Scientist: The target is a tetratricopeptide repeat protein from Fusobacterium, possibly one domain of it: MENYSLAANYEKTGDYENAAKYYHKVITEENRRDTWIYKKAGAAFKKTRRYAEALDCYKKAKEFNGKSSSKEIDAEIAWLERKIK

The starting nanobody, numbered sequentially along its chain, is: QVQLQESGGGLVQSGGSLRLSCAASRNISDFPYVGWYRQAPGNQRELVASIDNGGNTGYVDSVKGRFTISRDIAENTVYLQMNSLNPEDTAVYYCKGLYDDGDYYEDYWGKGTQVTVSS

The predicted pose of the binder on its target:
Amino acid sequence: MENYSLAANYEKTGDYENAAKYYHKVITEENRRDTWIYKKAGAAFKKTRRYAEALDCYKKAKEFNGKSSSKEIDAEIAWLERKIK
Amino acid sequence: QVQLQESGGGLVQSGGSLRLSCAASRNISDFPYVGWYRQAPGNQRELVASIDNGGNTGYVDSVKGRFTISRDIAENTVYLQMNSLNPEDTAVYYCKGLYDDGDYYEDYWGKGTQVTVSS
Repeated sequence: MENYSLAANYEKTGDYENAAKYYHKVITEENRRDTWIYKKAGAAFKKTRRYAEALDCYKKAKEFNGKSSSKEIDAEIAWLERKIK
Repeated sequence: QVQLQESGGGLVQSGGSLRLSCAASRNISDFPYVGWYRQAPGNQRELVASIDNGGNTGYVDSVKGRFTISRDIAENTVYLQMNSLNPEDTAVYYCKGLYDDGDYYEDYWGKGTQVTVSS
């Protein structure tokens, strides 16, 4: 089963630790670095209260979003920055 | 049986456009994830674009701004609009869907459609 499919199934069953791990493997092993994968990993880290790791993921999601803005991504970054401070 | 079928491939000149279709045999709403992948000879299959059942989309850098993924629930189809094509886009394009059977998601792949971009 592919890393993305494993991560999605871990997410469905509430195992956000493994969901984040396998979403990250999509990035590192399959060379998939885009807004989508970083948003999925970030959300999983947020669910496990790993806020610094979640923030890094959302910042990368914004970076790969290019010139496009996303109110969702910006809101997540702001929220996570408050939680960390 | 859950099936995905690609269509819309062909030969096109550099700078041209194509629209690929991925038709599902089940409600496309039961696929929380649909991705377009491509494989050139001698390379690994790579993600191109993805869409979830909430309409959130993702693209790899090499196609961003040129390709658009979309979903039409009424047609049970996911589309990949490919503009400003160049020879590096030449590949077999595959649709992959993650199907929700209630307990777990299962992967389903289409058989692929060839896209060839000439100079």

Colleague: All structures and outcomes here are computer predictions of binding, not measurements.

Scientist: The first round is D52E, in the binder's CDR2. What happens?

Colleague: It gives a predicted gain and becomes the parent sequence. Asp52 only rests against the target's Trp36. Glu52 keeps that contact, hydrogen-bonds to and lies against the target's Tyr4, and forms a salt bridge with its Arg32. The extra methylene probably brings the carboxylate within reach of these partners. The binder's Tyr37 also meets the target's Glu2.

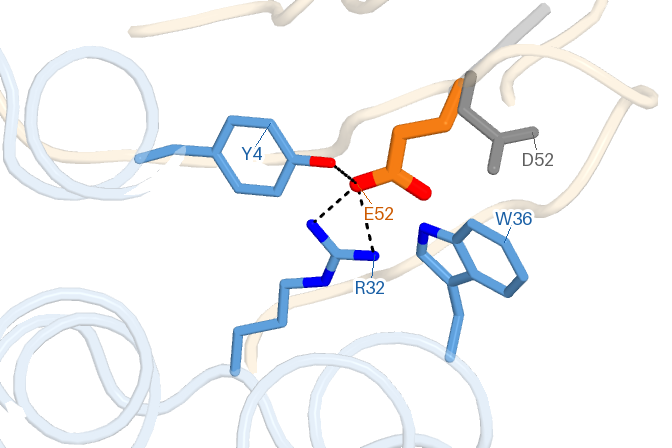
D52E beside target Tyr4, Arg32 and Trp36, with the old binder overlaid on the new pose, the old side chain gray, the new one orange and target residues blue. Throughout, dashed lines are the polar contacts of just the one model drawn; the text goes by what most predictions agree on, which may be fewer bonds.

Scientist: What about Y33F+E52D+D107L?

Colleague: The predicted loss is large, and the model cannot place this binder reliably. The replacements remove a hydroxyl from CDR1 Tyr33, next to the target's Tyr4, shorten Glu52, and take away the hydrogen bond from CDR3 Asp107 to the target's Ser5. Their effects can't be separated.

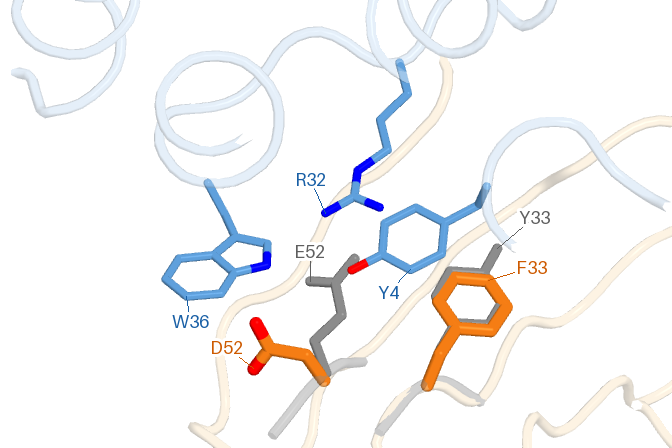
E52D and Y33F near target Tyr4, Arg32 and Trp36, with the variant overlaid on the parent's pose.

Scientist: And F31L+E52D+N53Y?

Colleague: That ranks worse. Binder positions 31 and 53 have no consistent target contact before or after, while Asp52 gives up Tyr4 and Arg32 and keeps only Trp36. The shorter acid is a plausible cause, though the other replacements could affect loop shape.

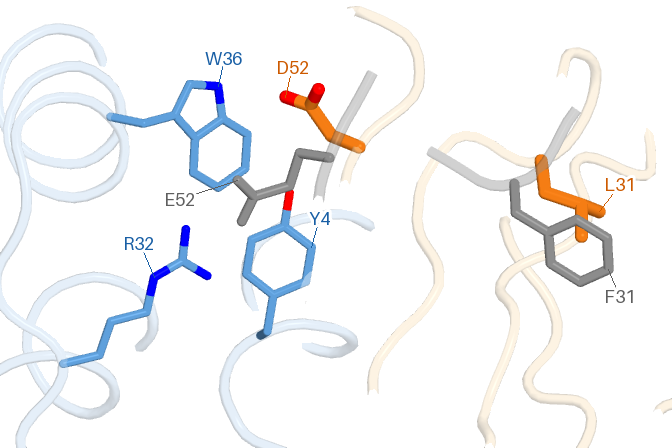
E52D and F31L with target Tyr4, Arg32 and Trp36.

Scientist: How does D107S do on its own?

Colleague: It ranks about level, so the parent sequence stays. Serine only grazes the target's Ser5, where aspartate makes a hydrogen bond, and the binder's Tyr104 loses touch with the target's Thr13. Neither contact seems essential in this setting.

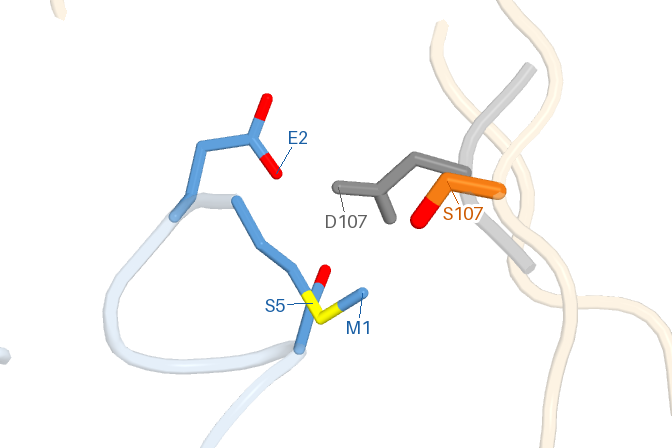
D107S near target Met1, Glu2 and Ser5.

Scientist: Staying in CDR3, what does Y104T do?

Colleague: The modelled interaction gets weaker. The tyrosine lies against Asn9 and Thr13 on a target helix, whereas the small, polar threonine just brushes Asn9. Farther away, binder Glu52 loses its packing with Tyr4 and its salt bridge to Arg32, and binder Asp61 loses a salt bridge to the target's Arg33. The effect appears to spread beyond the loop.

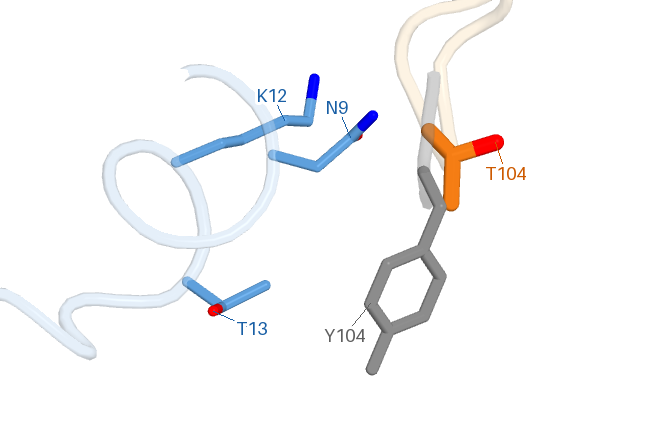
Y104T beside target Asn9, Lys12 and Thr13.

Scientist: What comes of Y33M, in CDR1?

Colleague: It outperforms the parent sequence in silico and takes its place. Methionine sits against the target's Tyr4 just as tyrosine does, and the binder's Lys96 loses some packing with the target's Glu2. The contacts don't explain the gain, though a flexible side chain may fit more easily than a ring.

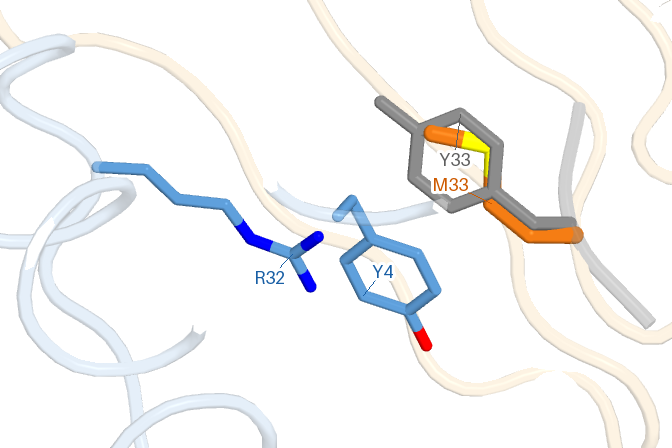
Y33M with target Tyr4 and Arg32.

Scientist: How does Y104I fare on that background?

Colleague: There is essentially no predicted change, and it isn't kept. Isoleucine trades the ring's contacts with target Asn9 and Thr13 for light touches on Asn9 and Lys12, while binder Asp107 gains a hydrogen bond to the backbone of target Glu2. So position 104 apparently needn't be aromatic.

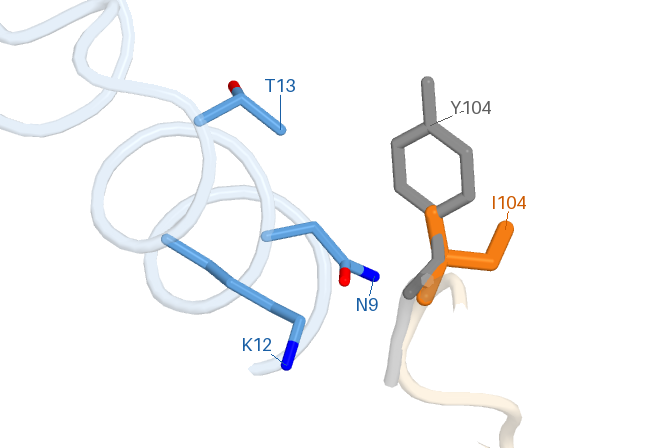
Y104I beside target Asn9, Lys12 and Thr13.

Scientist: And N56I, in CDR2?

Colleague: This one underperforms in silico. Asparagine and isoleucine both lean on the target's Trp36. A hydrophobic side chain might seem a natural partner for an indole ring, but it adds no new contact, and the reason for the loss is unclear.

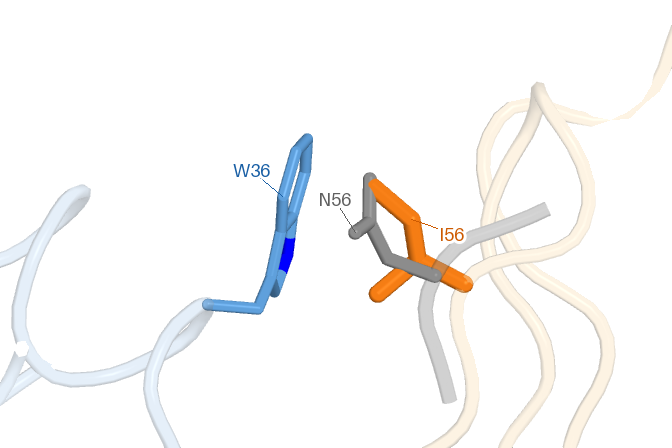
N56I next to target Trp36.

Scientist: What happens with D100Y?

Colleague: It is predicted to weaken binding sharply, leaving no dependable docking arrangement. Asp100, in CDR3, forms a salt bridge with the target's Lys12. Tyrosine removes the charge and adds bulk, and either could unsettle the loop.

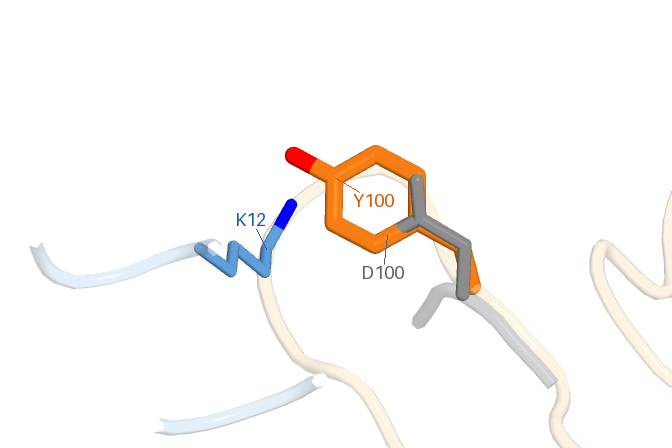
D100Y near target Lys12, with the variant overlaid on the parent's pose.

Scientist: How about N56H+L98F+D103E?

Colleague: It ranks far worse, and its placement is uncertain. In the parent sequence, Asn56 contacts the target's Trp36, CDR3 Leu98 nestles against its Tyr4 and Ser5, and Asp103 skims its Lys12. Phenylalanine could crowd that helix, but no replacement is tested alone.

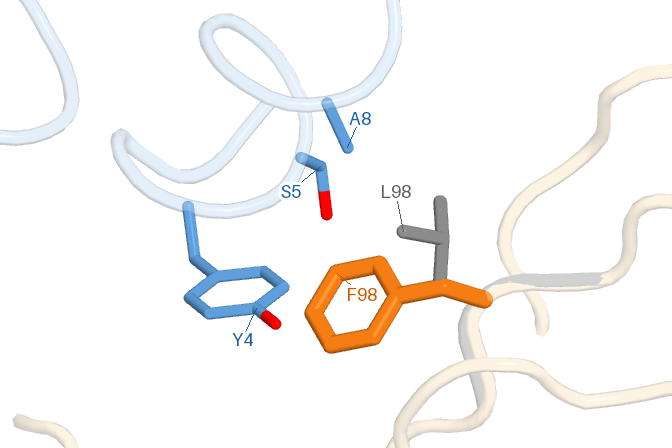
L98F near target Tyr4, Ser5 and Ala8, with the variant overlaid on the parent's pose.

Scientist: What does Y104D give?

Colleague: A large predicted loss. Aspartate gives up the ring's packing with target Asn9 and Thr13 and only grazes Asn9 and Lys12, although binder Asp103 gains a backbone hydrogen bond to Lys12. Isoleucine makes similarly light contacts without a penalty. Together with threonine, that suggests this position prefers a sizeable, largely nonpolar side chain. Another acid in an already acidic loop may also be costly.

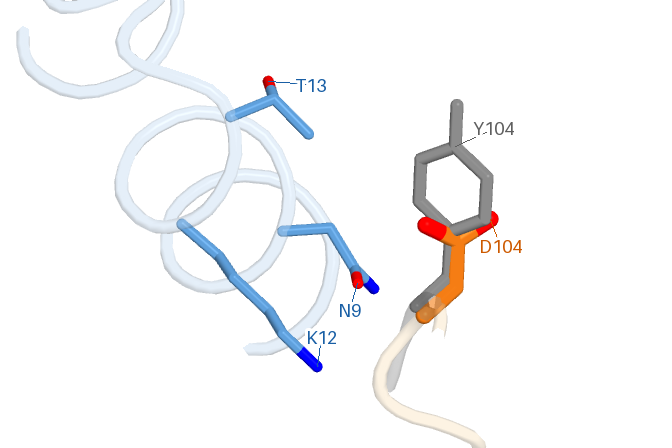
Y104D beside target Asn9, Lys12 and Thr13.

Scientist: And G58K+D103L+Y104R?

Colleague: The modelled interaction gets much weaker, with no trustworthy arrangement to inspect. CDR2 Gly58 lies at the edge of the target's Arg32 and Asp34, and Asp103 and Tyr104 face the helix carrying its Lys12. Adding positive charges and removing a negative one near those basic residues could cause repulsion, but the blame can't be assigned.

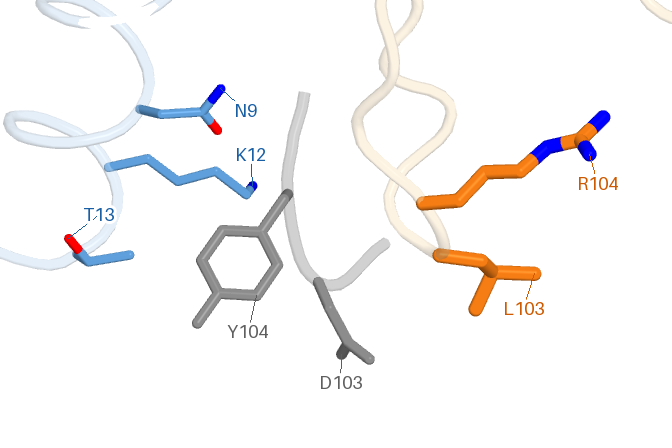
Y104R and D103L near target Asn9, Lys12 and Thr13, with the variant overlaid on the parent's pose.

Scientist: What about M33D+N56I+Y104I?

Colleague: The combination is predicted to strengthen binding and becomes the parent sequence. Asp33 keeps methionine's contact with target Tyr4, adds a hydrogen bond to it, and forms a salt bridge with target Arg32. Ile56 stays against Trp36, and Ile104 lightly touches the target's Met1, Asn9 and Lys12.

The pose also shifts. Framework Arg45 and Leu47 make backbone hydrogen bonds with the target's Asn31, and Leu47 meets its Asp34. Binder Glu52 loses its Tyr4 packing and Arg32 salt bridge, and Tyr37 leaves Glu2.

Scientist: Can we tell which replacement is responsible?

Colleague: Not firmly. On the same parent, N56I alone ranks worse and Y104I is neutral, which points toward Asp33 taking over from Glu52 at Arg32. But M33D is never tested alone, and the replacements may cooperate in the shifted pose.

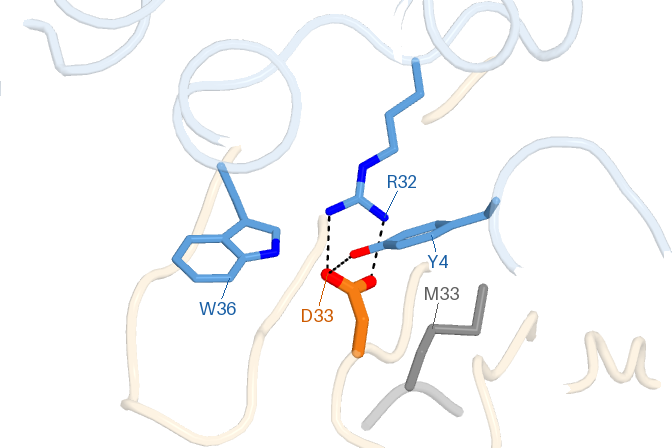
M33D with target Tyr4, Arg32 and Trp36.

Scientist: How does Y105S do?

Colleague: It underperforms badly in silico, and the model no longer settles on a placement. CDR3 Tyr105 spreads across the target's Ser5, Ala8, Asn9 and Lys12, with a backbone hydrogen bond to Asn9. Serine can't cover that helical surface, so the ring is probably an anchor.

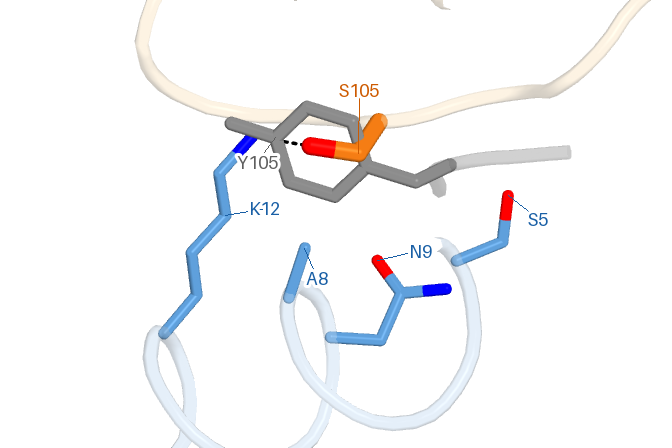
Y105S near target Ser5, Ala8, Asn9 and Lys12.

Scientist: And I56P?

Colleague: The ranking hardly moves, so Ile56 stays. Proline has no lasting contact with the target's Trp36. Meanwhile binder Glu52 regains its salt bridge to Arg32 but also comes near the like-charged target Asp34. These changes may offset each other, or the contact at position 56 may matter little.

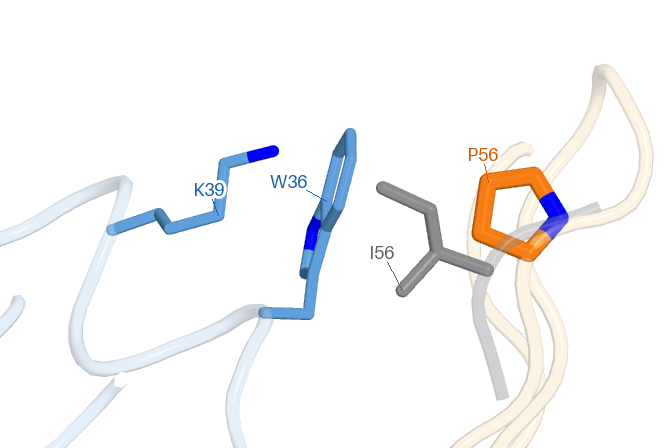
I56P near target Trp36 and Lys39.

Scientist: What does E52D do to this parent sequence?

Colleague: It brings a large predicted loss. Glu52 rests against the target's Trp36, whereas aspartate scarcely reaches it, and binder Ile56 loses its contact with that ring too. The charge is unchanged, so length seems to matter even when Asp33 supplies the salt bridge to Arg32.

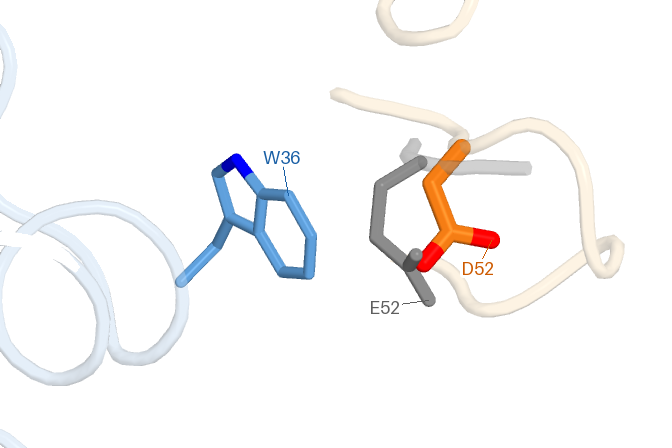
E52D next to target Trp36.

Scientist: Which design is best overall?

Colleague: The one from round thirteen, carrying Y33D+D52E+N56I+Y104I relative to the start. It ranks far better than the starting nanobody, with a confidently predicted interface. Its sequence is: QVQLQESGGGLVQSGGSLRLSCAASRNISDFPDVGWYRQAPGNQRELVASIENGGITGYVDSVKGRFTISRDIAENTVYLQMNSLNPEDTAVYYCKGLYDDGDIYEDYWGKGTQVTVSS

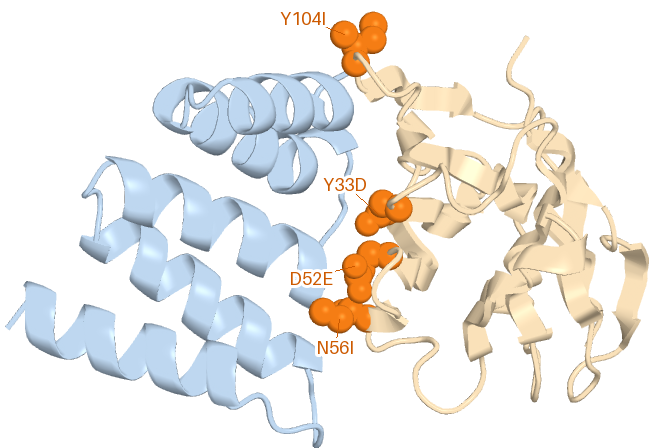
The whole final complex, with the target pale blue, the binder pale orange and side chains that differ from the start as orange spheres.

Scientist: So what does this target want from a binder?

Colleague: The predictions favor an acid within reach of the target's Tyr4 and Arg32, finally supplied by Asp33, and the longer glutamate at binder position 52 against Trp36. Along the target's first helix, they favor keeping the broad ring of Tyr105, with Leu98 beside Tyr4 and Ser5. Binder position 104 suits tyrosine or isoleucine, while 56 and 107 each tolerate a substitution that gives up contact.

The final model also has binder Lys96 pairing with target Glu2 and Glu30, framework Gln44, Arg45 and Leu47 hydrogen-bonding to Asn31, and Ser50 to Arg32 and Asp34, though no round tests those binder positions.

The predictions argue against shortening Glu52, shrinking Tyr105 to serine, or putting threonine or aspartate at 104. Tyrosine at 100 is also disfavored, although Asp100's salt bridge to Lys12 is not among the final contacts. A replacement that ranks worse alone, like N56I, can still belong to a combination that ranks better.